Editing a minibinder against an Actinomycetes 2TM domain-containing protein

The target is a 2TM domain-containing protein from Actinomycetes.

Target sequence: MHKSEKAMRWGLRIHLFWYVIANAAQVVLWAILTSDHFFWPLWSILGWGIGLLIHFLAIRSKFRSLARS

Starting minibinder: SPEHDALFKKMMTIVIKLLRLLKKILKKMPPGENRELLRAVIRLFFTLIIAIVEEDPEFEELLEELEEAEEEFEEVEEEIDSQ

Modelled complex:
């Protein structure tokens, strides 16, 4: 079975969705419970964000040309 | 697939609501490092989501909603910068 650009884009969309939902939920929790404390969601945002960026760049650079066949 | 497209639209509706909530939180925060961090996070989320949504013209309605929400965010940024 050949991988397609659509399948790879769908995976990225799912990854992005959960990234935003999980981190936004942490920000909301921080704002409600600990708004006078350090912005602790930053660690999740930065850590997971590097992974999401790598995923996005890998799809854009590698599999885009392969999916053209 | 129509099933995937419908699911993505529902997912993005939730995301847009969350972005608007984050904007409201930003507006209420006092000046400081935490406010600037949240501003940067919201900008990052908009940038990532718009980049992915604009690739597919089938989702033009979602892109318009996203751009409207981003415009609202920019108005909040201008408001807090004028304080």
């Amino acid at each position: 079975m050949h991988k397609s650009e659509k399948a790879m884009r769908w995976g990225l969309r799912i990854h992005l969705f959960w990234y935003v939902i999980a981190n936004a939920a942490q920000v909301v929790l921080w704002a409600i419970l600990t708004s006078d404390h350090f912005f602790w969601p930053l660690w999740s945002i930065l850590g997971w964000g590097i992974g999401l960026l790598i995923h996005f760049l890998a799809i854009r650079s590698k599999f885009r040309s392969l999916a053209r066949s | 697939s129509p099933e995937h497209d419908a699911l993505f639209k529902k997912m993005m509706t939730i995301v847009i609501k969350l972005l608007r909530l984050l904007k409201k939180i930003l507006k209420k925060m006092p000046p400081g490092e935490n406010r600037e961090l949240l501003r940067a996070v919201i900008r990052l989320f908009f940038t990532l989501i718009i980049a992915i949504v604009e690739e597919d013209p089938e989702f033009e309605e979602l892109l318009e909603e996203l751009e409207e929400a981003e415009e609202e965010f920019e108005e909040v940024e201008e408001e807090i910068d004028s304080q």

All structures and effects described here come from computational predictions of the binding interface, not from measurements.

Round 1 tried F59Y, which was predicted to leave the binder about as able to bind the target as before. Binder F59 sat in a loop and only grazed target R13, and tyrosine did the same. The added hydroxyl apparently found nothing useful to do, and the starting sequence remained the working design.

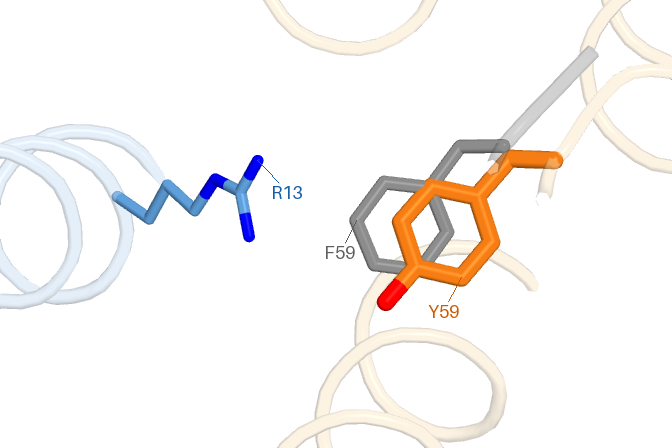
F59Y beside target R13, with the old side chain in gray, the new one in orange and target residues in blue. Only one of the repeated predictions is pictured each time, with dashes for its possible hydrogen bonds; a bond that most other predictions lack is treated as absent in the text.

When R39Q was modeled in round 2, the stability of the complex was essentially unaffected. Neither arginine nor glutamine at this position in the binder's second helix made steady contact with the target, which probably explains why removing the charge mattered so little. The edit was not kept.

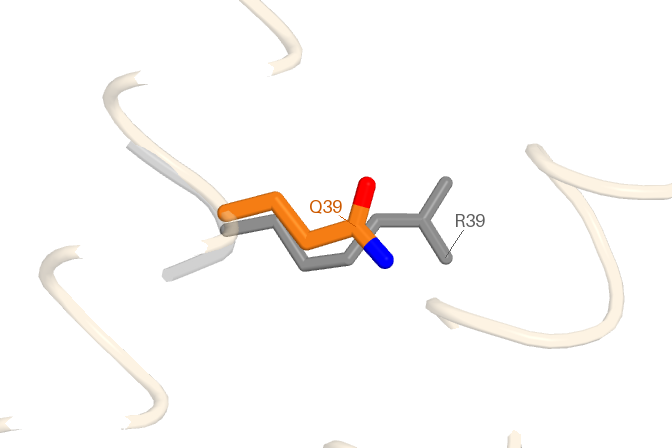
R39Q, with no target residue close enough to be drawn.

Round 3 combined I42L + L62V + D81N, and the predicted effect on binding was favorable. None of these positions, in the binder's second and third helices, held a steady target contact before or after. Elsewhere, binder M11 shifted from target I14 to W10, binder I14 picked up target F17, and binder F45 traded target V20 for I45. The helices may have settled differently, but the contacts do not single out a responsible edit. All three entered the working design.

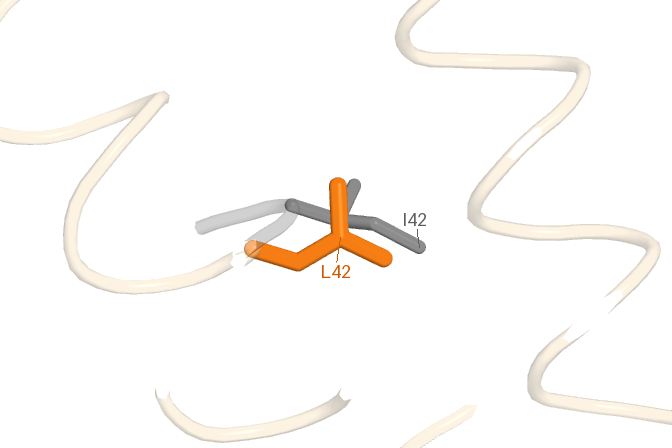
I42L, with no target residue near enough to show.

Round 4 made the L48I mutant, and predicted binding diminished. Leucine in the binder's second helix had packed against target L52, whereas isoleucine hardly reached it. The two are equally large and hydrophobic, but isoleucine branches closer to the backbone, so shape was the likely problem. Leucine stayed.

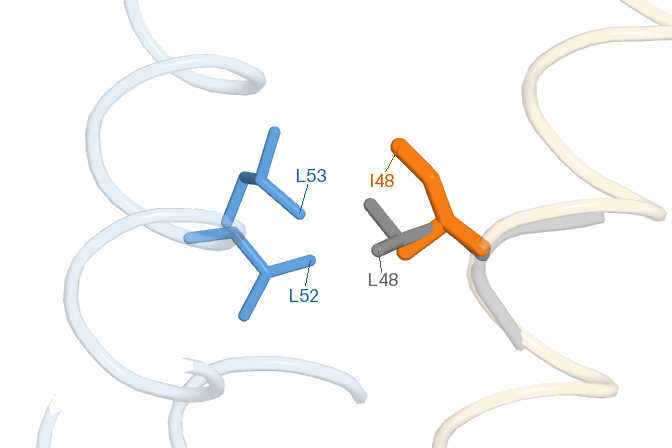
L48I with target L52 and L53.

In round 5, predicted affinity for L48H + D56L fell sharply. The pair yielded no reliable binding pose, so there were no new contacts to read. Previously, binder L48 had rested on target L52, and binder D56, in the loop after the second helix, had formed a salt bridge with target R13. Putting a polar ring against a hydrophobic surface and removing a charge partner could each have hurt. Both edits were dropped.

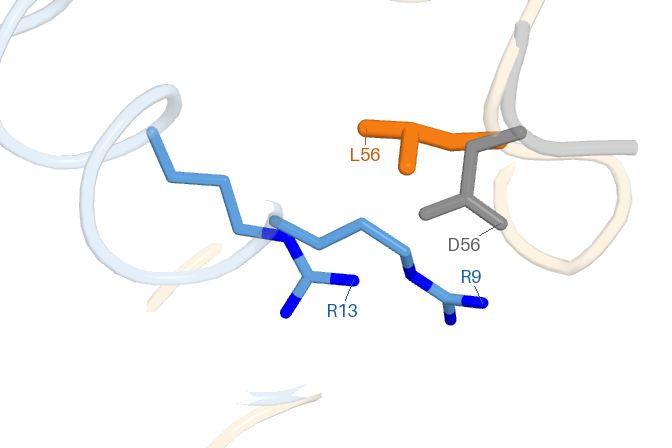
D56L with target R9 and R13.

In round 6, F8Y + L48R was predicted to weaken binding. Tyrosine in the binder's first helix kept phenylalanine's packing on target W10 and R13. Arginine at binder position 48 lay against target L53 instead of L52, and binder A51 lost target F56. A charge among those leucines seems the likelier culprit, though the edits were not separated. Neither was kept.

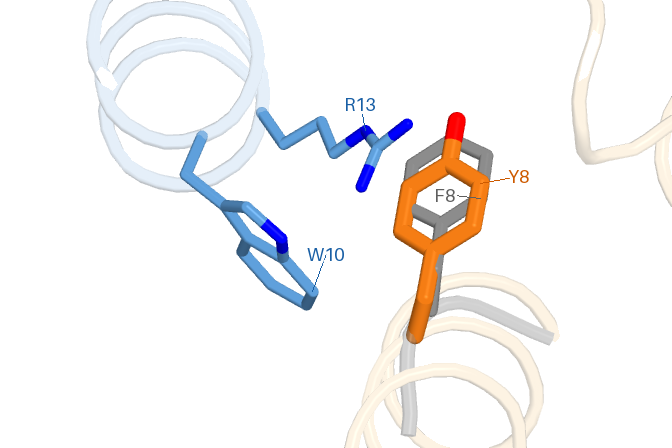
F8Y with target W10 and R13.

The I49V + F59Y variant of round 7 was expected to bind about as well as the working design. In the binder's second helix, I49 had touched target L16 and V20, and the shorter valine kept only L16. Binder residue 59 lay against target R13 with either ring. Since F59Y had been neutral earlier, the reach from position 49 to V20 looked dispensable. The working design was unchanged.

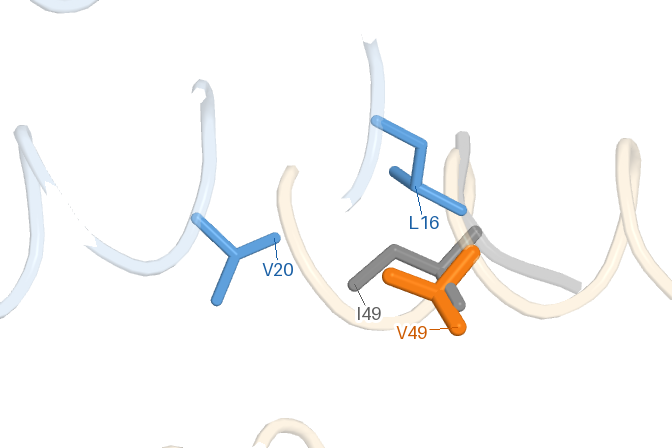
I49V with target L16 and V20.

When L37G + I49P + E58Q was modeled in round 8, the complex was strongly destabilized. Binder L37 had packed on target F39 and L42, while glycine merely brushed F39. Binder P49 kept target L16 but lost V20, and loop residue 58 only skimmed target R13 in either form. Valine had shed the V20 contact without evident cost, so lost packing at 37 and two helix-disrupting residues in the second helix are more plausible causes. The set was discarded.

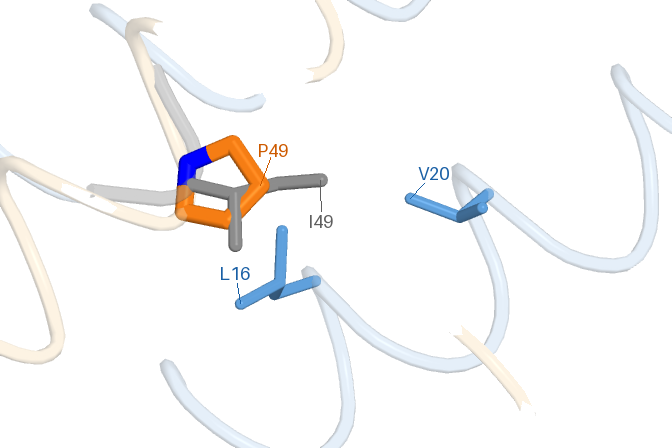
I49P with target L16 and V20.

Round 9 tested I52K alone, with a strongly unfavorable predicted effect on binding. Binder I52, late in the second helix, had nestled among target L12, L16, L52 and F56. Lysine kept L12 and L16, lost L52 and F56, and lay against target R13. This probably left a hydrophobic pocket poorly filled while bringing a positive charge near another. Contacts along the binder's first helix also shifted. Isoleucine stayed.

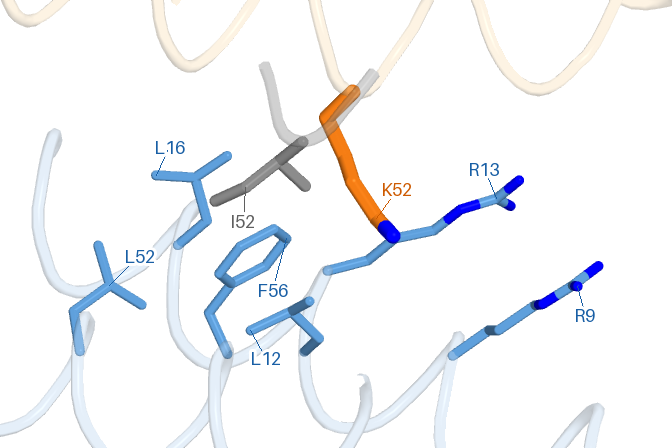
I52K among target R9, L12, R13, L16, L52 and F56.

Round 10 brought the H4M + I49T mutant, and predicted binding was enhanced. Near the start of the binder's first helix, methionine packed on target W10 as histidine had, and its flexible, nonpolar chain may fit the indole ring better. Binder T49, like valine before it, held target L16 and let go of V20. This round could not divide the credit, and both edits joined the working design.

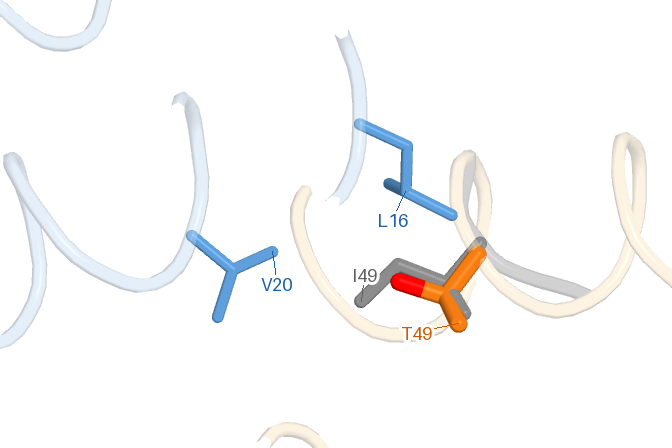
I49T with target L16 and V20.

Predicted affinity dropped steeply for I14K + D56R + F59M in round 11. Binder I14, in the first helix, had packed on target F17, but lysine found no steady partner. Binder D56 had formed salt bridges with target R9 and R13, whereas arginine put a like charge beside R13. Binder M59 lacked even phenylalanine's faint touch on R13, and binder F8 and M11 came off target W10. Repulsion and lost hydrophobic packing could both have contributed, and none of the edits was kept.

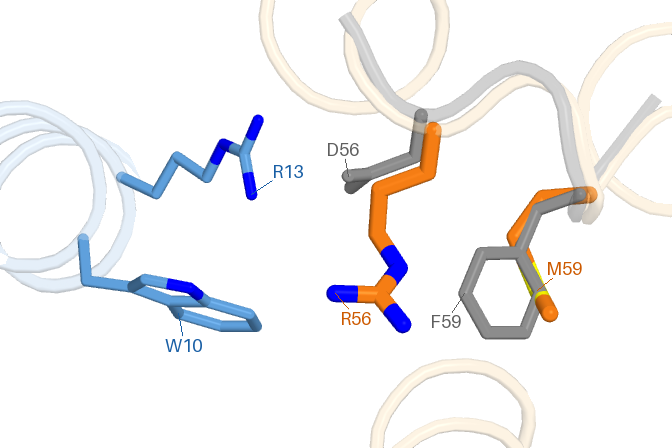
D56R and F59M with target W10 and R13, the old binder laid onto the new pose.

In round 12, the calculations pointed to weaker binding for L18V + L22H, both in the binder's first helix. Binder L18 had packed on target I21 and A24, but valine only grazed those residues and V20. Histidine at binder position 22 retained leucine's contacts with target A24 and V27 and added a hydrogen bond to the A24 backbone. That bond apparently could not offset the looser packing, the cost of burying a polar ring, or both. The leucines stayed.

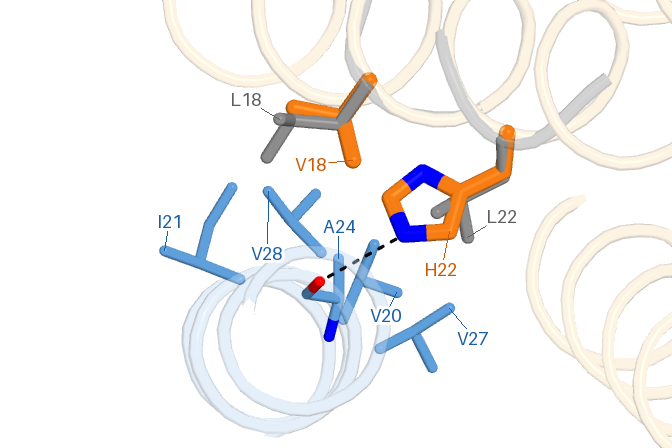
L18V and L22H with target V20, I21, A24, V27 and V28.

The F8L + L21N + L48I variant of round 13 was predicted to be less able to bind. Binder L8 still met target W10 and R13, though without an aromatic face, and binder N21 lost leucine's light touch on target V28. Binder I48 did pack on target L52 this time, where leucine had only brushed Y19, L52 and L53, so those contacts do not explain the decline. Binder D56 also lost its salt bridge to target R9. The cause remained unclear, and the set was dropped.

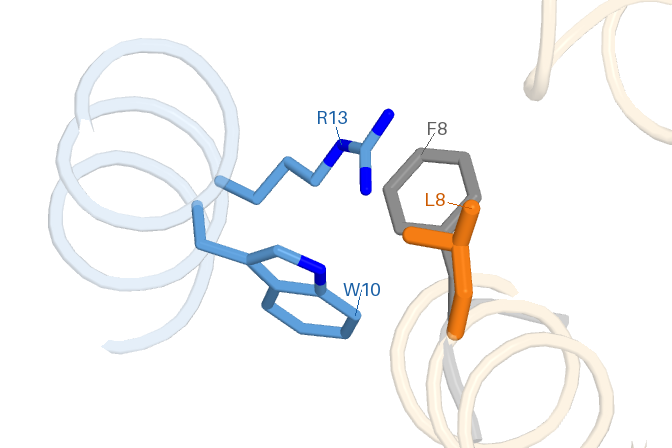
F8L with target W10 and R13.

When the reversion M4H was modeled in round 14, the complex was destabilized. Histidine still touched target W10, but binder V15, I52 and E55 lost contact with target V20, L52 and F56, respectively. This isolated one edit from round 10 and suggested that methionine had contributed to that gain, perhaps by seating the binder better. M4 stayed.

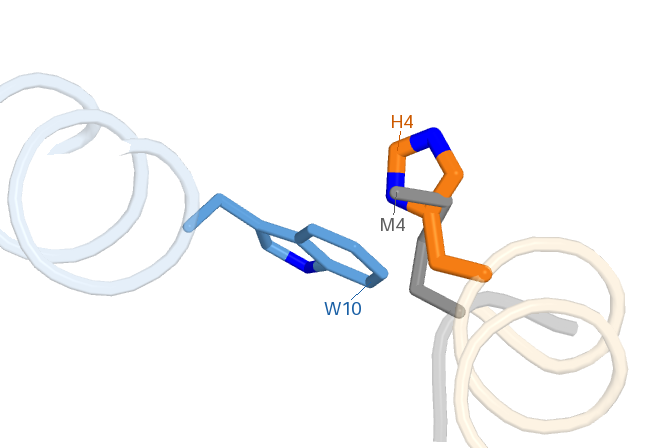
M4H against target W10.

Round 15 tried F59T, and the computed effect on binding was favorable. Binder F59 had been only marginally in touch with target R13, and threonine made no steady target contact. Nearby, binder P57 gained packing on target R9, and binder E55 on target R60. Tyrosine had made little difference here, so replacing a bulky ring with a small polar side chain may have let the loop settle closer. T59 was carried forward.

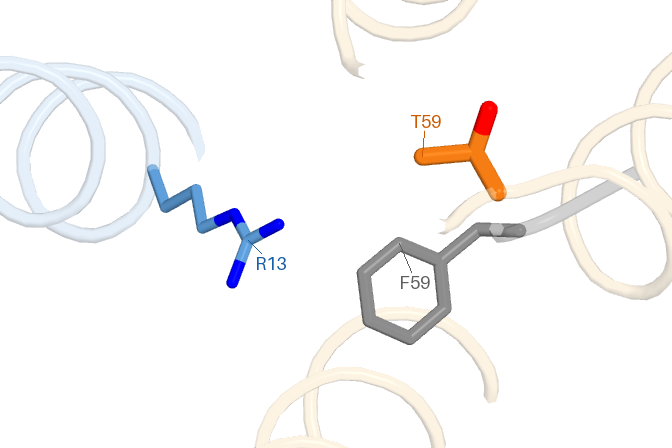
F59T near target R13.

Round 16 made the V41A mutant, and modeled binding improved. Alanine in the binder's second helix kept valine's contacts with target F39 and I45. Meanwhile, binder L37 gained target F38, binder L48 packed on target Y19, and binder N34 regained a hydrogen bond to the backbone of target F39. A smaller side chain that favors helices may have allowed a snugger fit. A41 entered the working design.

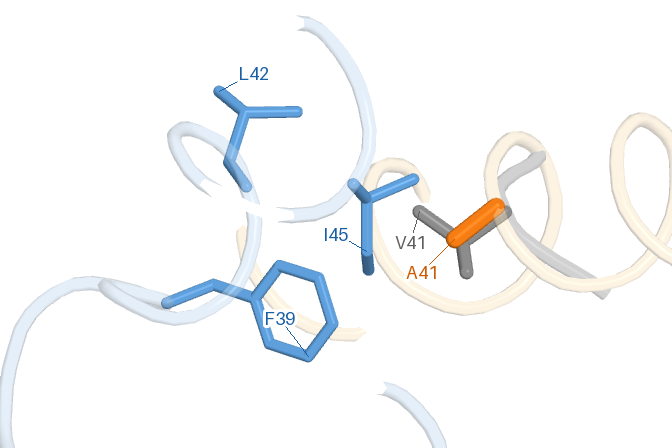
V41A with target F39, L42 and I45.

In round 17, predicted affinity for L18F stayed about the same. Phenylalanine at this first-helix position packed on target I21 and A24 just as leucine had. The site seemed to have room for the ring without rewarding it, and leucine was retained.

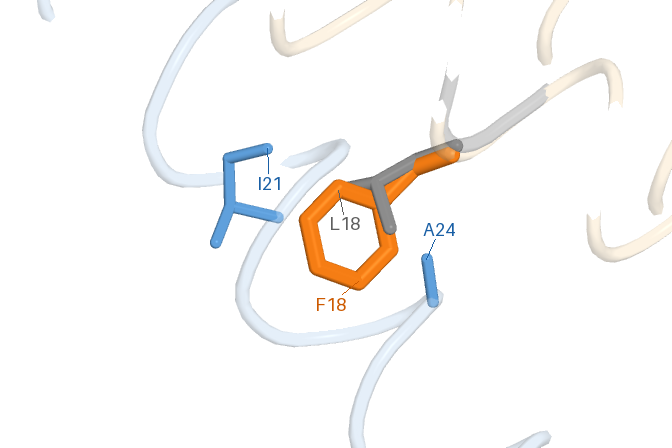
L18F with target I21 and A24.

The best design was the one from round 16, carrying H4M + V41A + I42L + I49T + F59T + L62V + D81N. It had a confidently modeled interface and was predicted to bind far better than the starting design.

Final sequence: SPEMDALFKKMMTIVIKLLRLLKKILKKMPPGENRELLRAALRLFFTLTIAIVEEDPETEEVLEELEEAEEEFEEVEEEINSQ

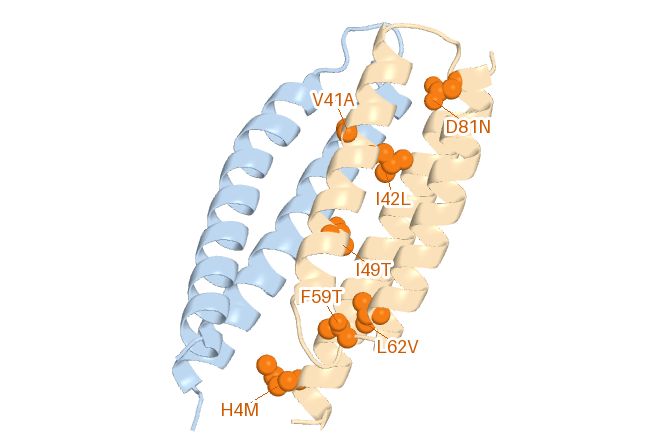
The final complex, with the target in pale blue, the binder in pale orange and side chains that differ from the start as orange spheres.

For this target, the predictions favored a largely hydrophobic face built from two binder helices. On the first, binder M4, L7, F8 and M11 gathered around target W10, with methionine preferred over histidine at position 4. Binder I14 and V15 covered target F17, and L18 and L22 followed the surface along target I21, A24 and V27. Position 18 accepted either leucine or phenylalanine.

On the second helix, binder N34 bonded to the backbone of target H37 and F39, while binder L37, L38 and the small A41 packed around F39. Binder F45 and L48 lay against target Y19, with leucine preferred over isoleucine at 48. Position 49 needed no more than valine or threonine against target L16. Binder I52 filled the patch formed by target L12, L16, L52 and F56, where lysine alone caused a large predicted loss.

At the edge, the models favored acidic residues facing arginines, with binder D56 paired to target R13 and binder E55 to target R64, although neither pairing was tested alone. Threonine did better than an aromatic ring at binder position 59. The predictions argued against charge in the hydrophobic face and, with less certainty because those edits came in groups, against losing the acid at 56, shortening L18, or putting glycine or proline in the second helix.